# Design review: a minibinder for a Bosea DUF2314 protein

The target is a DUF2314 domain-containing protein from Bosea, possibly a single domain of it.

Target sequence: MNRAIEQARKTLPDFVALYRAGTGERHAVKVAIPYDRGREHIWMNLTAVEGDVFIGRIANAPVHLDNLNRGDSYRTGSAMVSDWNYMSGGQMHGSYTTRVAIKKLSPTQVRELGLKLAPLP

Starting binder: MEEMLKSKVLSEKEEKEGGDTVFRTDLEVEGEKVILKFYIKGKKVKRKYEMNVPEERKEKIKNEVFYLHFPLIDKILKKLN

Modelled complex:
């Protein structure tokens, strides 16, 4: 998992360049948000990038974050980003952490989840 | 590229059905109610859609639902690992 986060962070400037160029759709970042017992990694649908600040809306209901809800506006710096993705050609690009999480799954399990992942660059 | 549909997530919840864990997402796609369920039994997962629409519309709606349910998949992956 740590290598996947490292790779996502290493490629984050490329993702930002793609976002600014208007490449792909449904751009999102995964954000490591602290709470009293650790960090919750949660997806945020991106609406803007200003300098190194990522701005968007929380994409799903958190498990541990009791003061944050699906659809809430959120802002964070690049240091808190643990993954990214976007949709193009019917496939999901990025999602380095997702690819680690599915390594032990069968092809049937992956298909039933509905995942359509593009090859990594 | 397929045309983007008007859609939103109405609710997400984890339920029990006959001892199985079920992750349920209620959605609205182009005004139509859609229910997406993931049934989890041990390491097995099954995806089911419930929608009352003509058959010719179902595939397009399923494609749109994928864009909306991806964040839930991370939660399901924790259960499977």
């Amino acid at each position: 998992m740590n290598r996947a986060i490292e790779q996502a962070r290493k490629t984050l400037p490329d993702f930002v360049a793609l976002y600014r160029a208007g490449t792909g759709e449904r751009h999102a970042v995964k954000v490591a948000i602290p709470y009293d017992r650790g960090r919750e990694h949660i997806w945020m649908n991106l609406t803007a990038v200003e300098g190194d600040v990522f701005i968007g809306r929380i994409a799903n209901a958190p498990v541990h974050l009791d003061n944050l809800n699906r659809g809430d506006s959120y802002r964070t710096g690049s240091a808190m980003v643990s993954d990214w993705n976007y949709m193009s050609g019917g496939q999901m690009h990025g999602s380095y952490t997702t690819r680690v999480a599915i390594k032990k799954l069968s092809p049937t399990q992956v298909r039933e989840l509905g995942l359509k992942l593009a090859p990594l660059p | 590229m397929e045309e983007m549909l008007k859609s939103k997530v109405l609710s997400e919840k984890e339920e029990k059905e006959g001892g199985d864990t079920v992750f349920r997402t209620d959605l609205e796609v182009e005004g139509e109610k859609v229910i997406l369920k993931f049934y989890i039994k041990g390491k097995k997962v099954k995806r089911k859609y419930e929608m009352n629409v003509p058959e010719e519309r179902k595939e397009k709606i399923k494609n749109e639902v994928f864009y909306l349910h991806f964040p839930l998949i991370d939660k399901i992956l924790k259960k499977l690992n």

All structures and effects on binding described here were computed, and none was measured.

1. With K43E/L80T installed, the binder was predicted to be far inferior, and the starting sequence remained the working design. Its loop residue K43 had made a backbone hydrogen bond to target Q109, while L80, late in the helix, had rested against target L105 and L113. The variant could not be placed reliably. A small, polar threonine may have suited those leucines poorly, though the charge reversal could also have mattered.

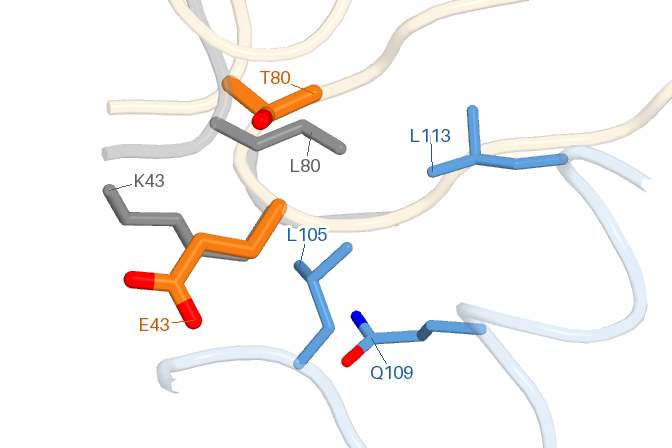
Binder substitutions K43E/L80T near target L105, Q109 and L113, with old side chains gray, new ones orange and target residues blue. The close-ups each come from a single predicted structure, whose polar contacts are dashed; a bond that most other predictions lack is treated as absent in the text.

2. For the R47N/F70Y variant, expected binding was about on par with the working design, which was kept. On the binder's fourth strand, N47 preserved hydrogen bonds to target E112 but lost the one to the R111 backbone. In the helix, Y70 stayed against target W43 and M92, exchanging T98 and L115 for M87 and a hydrogen bond to N85. Gains and losses may have cancelled.

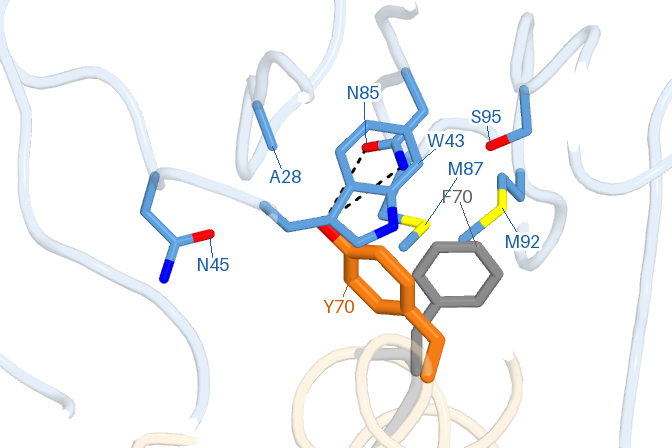
F70Y with target W43, N85, M87 and M92.

3. V9I/I73L/K75R was expected to strengthen the complex, and it became the working design. On the first strand, I9 touched target R70 as valine had. In the helix, L73 kept target L115 but left L113, and R75 gave up lysine's contacts with target A61 and V63. Binder F66 newly reached target M92, and binder L72 reached N60. The substituted residues gained no contacts themselves, so any benefit may have come from how the helix settled.

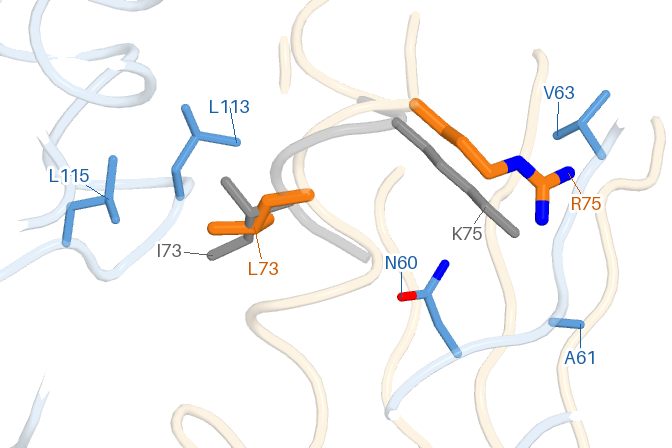
I73L/K75R with target N60, A61, V63, L113 and L115.

4. Once K46N/L72I was in place, the modelled binder held the target more loosely, and the variant was dropped. Strand position 46 only grazed target E112 with either side chain. Helix residue L72 had leaned on target N60, which isoleucine hardly reached. Branching closer to the backbone may have cost that contact, although removing a positive charge near E112 could also have contributed.

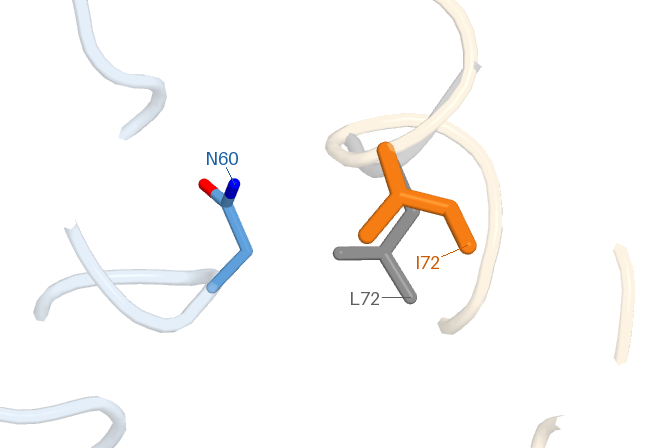
L72I beside target N60.

5. E2R/H69R/N81Q gave a binder predicted to be inferior, and it was set aside. Near the N-terminus, R2 gained a salt bridge to target E25 but also approached the like-charged R26. Helix position 69 had no lasting contact before or after, and terminal Q81 kept asparagine's hydrogen bond to the target A101 backbone. Binder F66 moved from target M92 to M87, and binder F70 lost T98. These mixed changes identified no single cause.

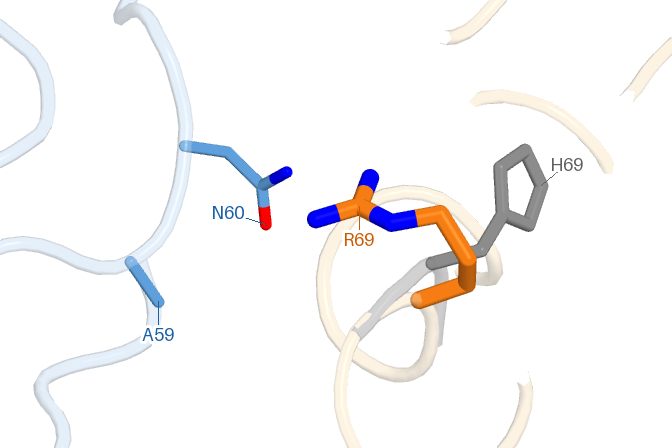
H69R near target A59 and N60.

6. For R47S/E64K, expected binding was weaker than the working design's, so neither substitution was kept. S47 still hydrogen-bonded to target E112 but lacked arginine's broader contact with it. In the helix, E64 had formed a salt bridge with target R26, whereas K64 found no stable partner. Replacing an acid with a base near that arginine was a plausible cost.

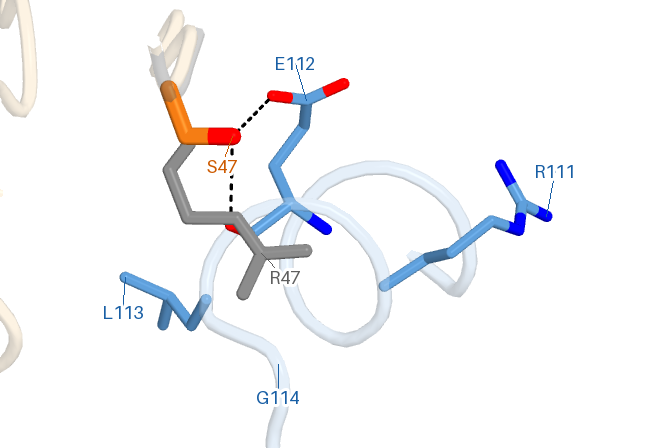
R47S with target R111, E112, L113 and G114.

7. H69R/F70K was expected to strengthen the complex and was carried forward. Binder F70 had lain against target W43, M92, T98 and L115. K70 instead ran alongside R26, N85, M87 and M92, hydrogen-bonding to N85 and the R26 backbone. Lysine's hydrocarbon stem and polar tip seemed suited to this mixed surface. Binder R69 gained only a potentially repulsive approach to target R70, making K70 the likelier contributor, though it was never tested alone.

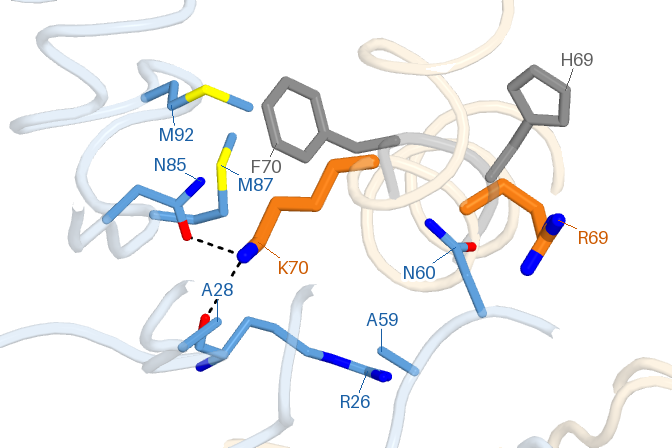
H69R/F70K with target R26, N60, N85, M87 and M92.

8. With E2R/D74M in place, the binder was predicted to bind more tightly, and this became the working design. R2 formed a salt bridge with target E25. In the helix, D74 had made a salt bridge to target K30 and a hydrogen bond to W43. M74 traded these for contact with W43, M92, T98 and L115, the same group binder F70 had once covered. Methionine plausibly refilled that largely hydrophobic patch, but its effect could not be separated from R2's.

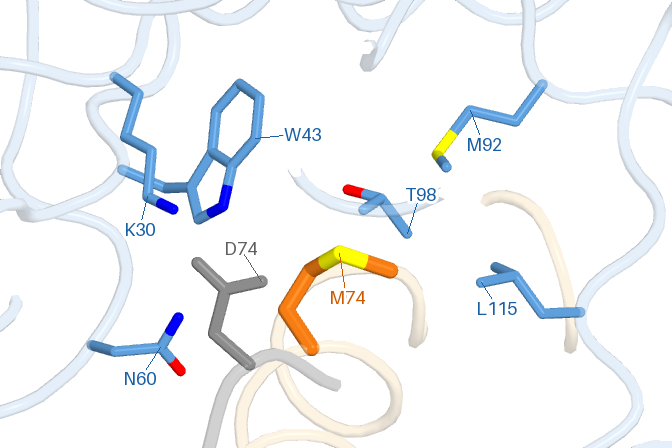
D74M with target K30, W43, M92, T98 and L115.

9. With V45E/F66H installed, the binder was predicted to be much inferior and was discarded. Strand residue V45 had sat against target Q109 and E112, and helix residue F66 against M87, L115 and K116. No dependable binding arrangement emerged. Glutamate may have been repelled by E112, and histidine offered a more polar ring to the methionine and leucine.

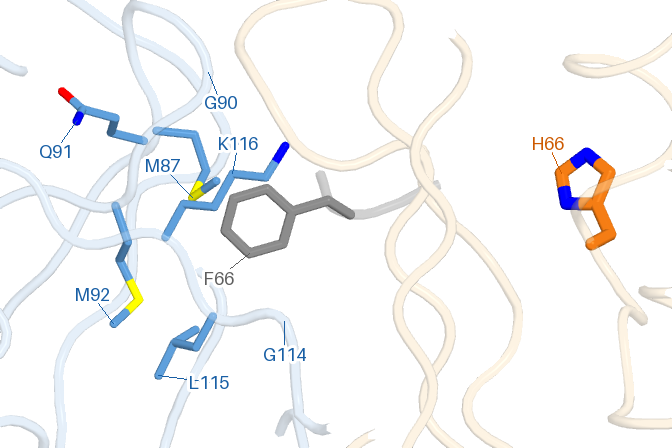
F66H, overlaid on the earlier design's pose, with target M87, L115 and K116.

10. For E12D/K46R/L73M, we expected far weaker binding, and the working design stood. Binder E12, on the first strand, had formed a salt bridge with target R70, K46 had skimmed E112, and L73 had met L113 and L115. The variant's position on the target was uncertain. Aspartate's shorter reach or methionine's flexibility might have mattered, but the contacts did not explain so large a loss from conservative substitutions.

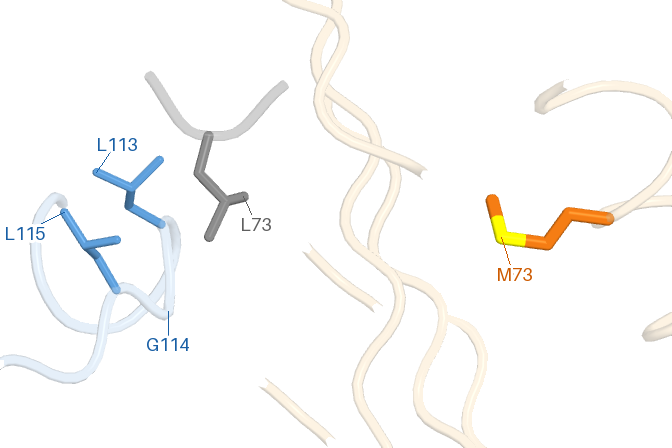
L73M, overlaid on the earlier design's pose, with target L113, G114 and L115.

11. E64D/Y67D was expected to weaken the complex greatly and was not retained. Binder E64 by then made only marginal contact with target R26. Y67, a helical turn away, had spread across target E25, R26, M87 and G90 and hydrogen-bonded to the backbones of G89 and G90. The variant had no well-defined placement. Losing tyrosine's ring and reach seemed the likelier cause.

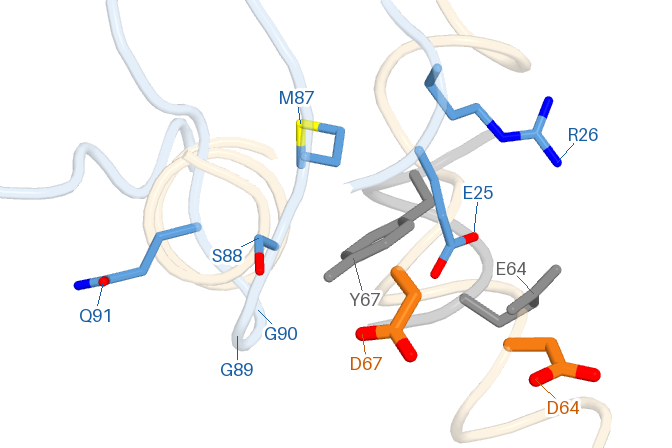
E64D/Y67D, overlaid on the earlier design's pose, with target E25, R26, M87, G89 and G90.

12. Once K70W/L77I was introduced, predicted binding loosened, and the working design was unchanged. Binder W70 touched target A28, W43, N85 and M92 but lost lysine's hydrogen bonds to R26 and N85. Farther along the helix, I77 retained target A101, I102, L105 and L113 but no longer reached T98. Either loss could have outweighed the added aromatic surface.

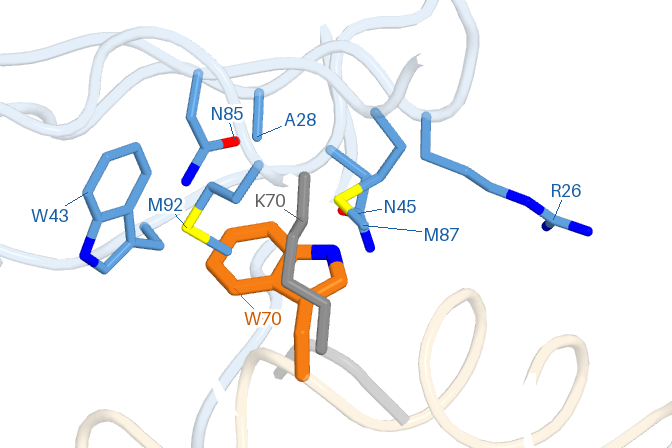
K70W with target R26, A28, W43, N85 and M92.

13. F66D/L77I produced a binder predicted to be far inferior, and it was dropped. D66 lost phenylalanine's hold on target M87, L115 and K116, while I77 touched only I102 and L113. Neighboring binder Y67 also lost its hydrogen bond to target G89. Because L77I had accompanied a smaller decline in variant 12, the charged residue at position 66 probably added to the damage.

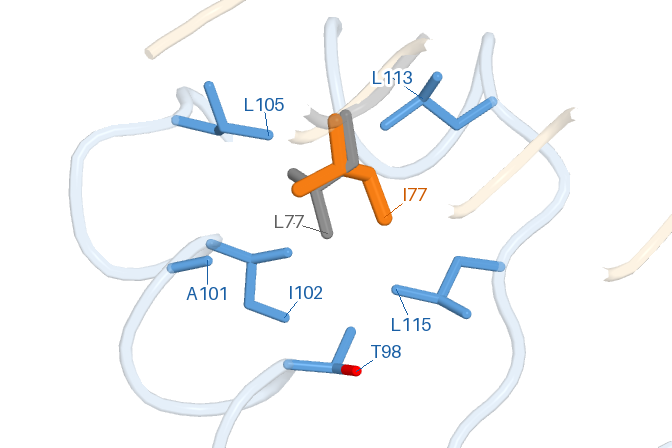
L77I with target T98, A101, I102, L105 and L113.

14. For R47L/Y67W, expected binding fell far below that of the working design, which was retained. L47 touched target L113, but arginine's hydrogen bonds with E112 and L113 disappeared. W67 kept target R26 and M87 without tyrosine's bonds to G89 and G90. The binder also shifted, losing its strand contact from F38 to target L113 and its contacts with Q109. Extra hydrophobic surface apparently could not replace the hydrogen bonds that had helped position it.

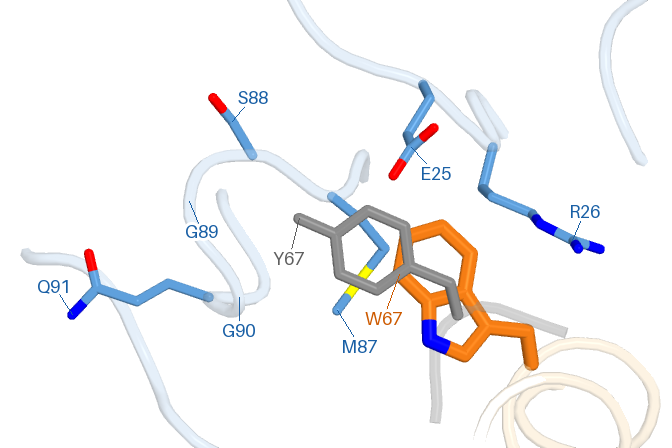
Y67W with target E25, R26, M87, G89 and G90.

15. L77N/N81D was expected to weaken the complex severely and was discarded. Binder L77 had nestled among target T98, A101, I102, L105 and L113, with N81 resting on A101. The modelling did not settle on a credible complex. Asparagine's polar amide probably suited that hydrophobic pocket poorly, though the new terminal charge may have contributed.

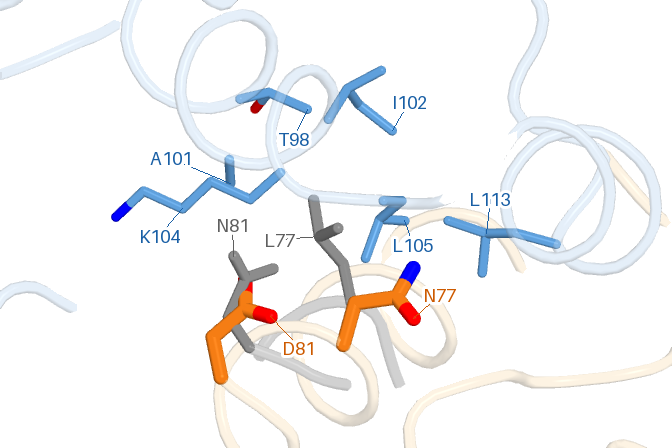
L77N/N81D, overlaid on the earlier design's pose, with target T98, A101, I102, L105 and L113.

16. With L77F/N81E in place, the binder was modelled as binding much more loosely, and the working design stood. F77 kept all of leucine's partners and added target L115, while E81 formed a salt bridge with target K104. Elsewhere, binder M74 lost L115, F66 lost K116 and Y67 lost its bond to G89. The larger ring may have displaced neighboring parts of the helix, so local gains were a poor guide to the whole interface.

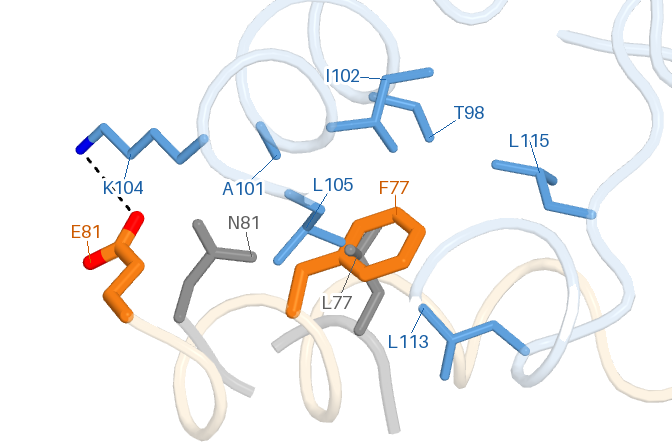
L77F/N81E with target T98, A101, I102, K104, L105, L113 and L115.

17. F38W/V45R/R75Y gave a binder predicted to be far inferior, and it was not kept. On the binder's strands, F38 had contacted target L113 and V45 had met Q109 and E112, while helix residue R75 only brushed N60. No reliable placement was found. Larger side chains at 38 and 45 may have crowded the target, even though arginine's charge could in principle complement E112.

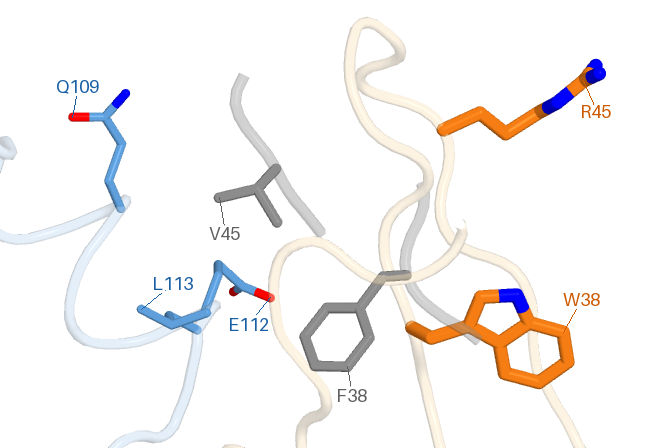
F38W/V45R, overlaid on the earlier design's pose, with target Q109, E112 and L113.

The best design overall was variant 8, which carried E2R/V9I/H69R/F70K/I73L/D74M/K75R. It was predicted to bind far better than the starting design, with a confidently modelled interface.

Final binder: MREMLKSKILSEKEEKEGGDTVFRTDLEVEGEKVILKFYIKGKKVKRKYEMNVPEERKEKIKNEVFYLRKPLLMRILKKLN

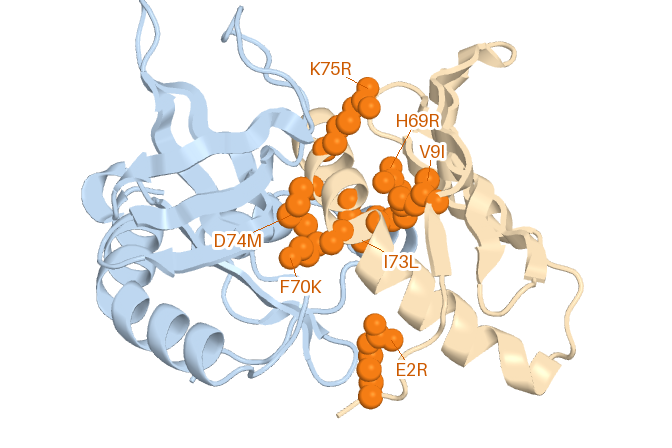
The final complex, with the target pale blue, the binder pale orange and side chains that differ from the start shown as orange spheres.

Taken together, the predictions favored a binder helix with a hydrophobic face: F66 against target M87 and L115, L73 against L113 and L115, M74 over W43, M92, T98 and L115, and L77 in the pocket around I102 and L105, with L80 beside it. Next to that face, they favored side chains combining nonpolar surface with a hydrogen-bonding tip, namely Y67 at target G89 and G90, and K70 at N85 and the R26 backbone. On the strands, the preferred design kept F38 against target L113, a compact V45 by Q109 and E112, and R47 hydrogen-bonded to E112 and L113. Binder R2 and E12 supplied peripheral salt bridges to target E25 and R70.

The predictions disfavored variants with polar or charged residues at binder positions 66, 77 or 80, a charge of either sign at 45, or aspartate or tryptophan at 67. At 77, variants with isoleucine or phenylalanine also fell short of leucine, suggesting that shape mattered as well as hydrophobicity. Every variant combined substitutions, so each of these preferences remained an inference.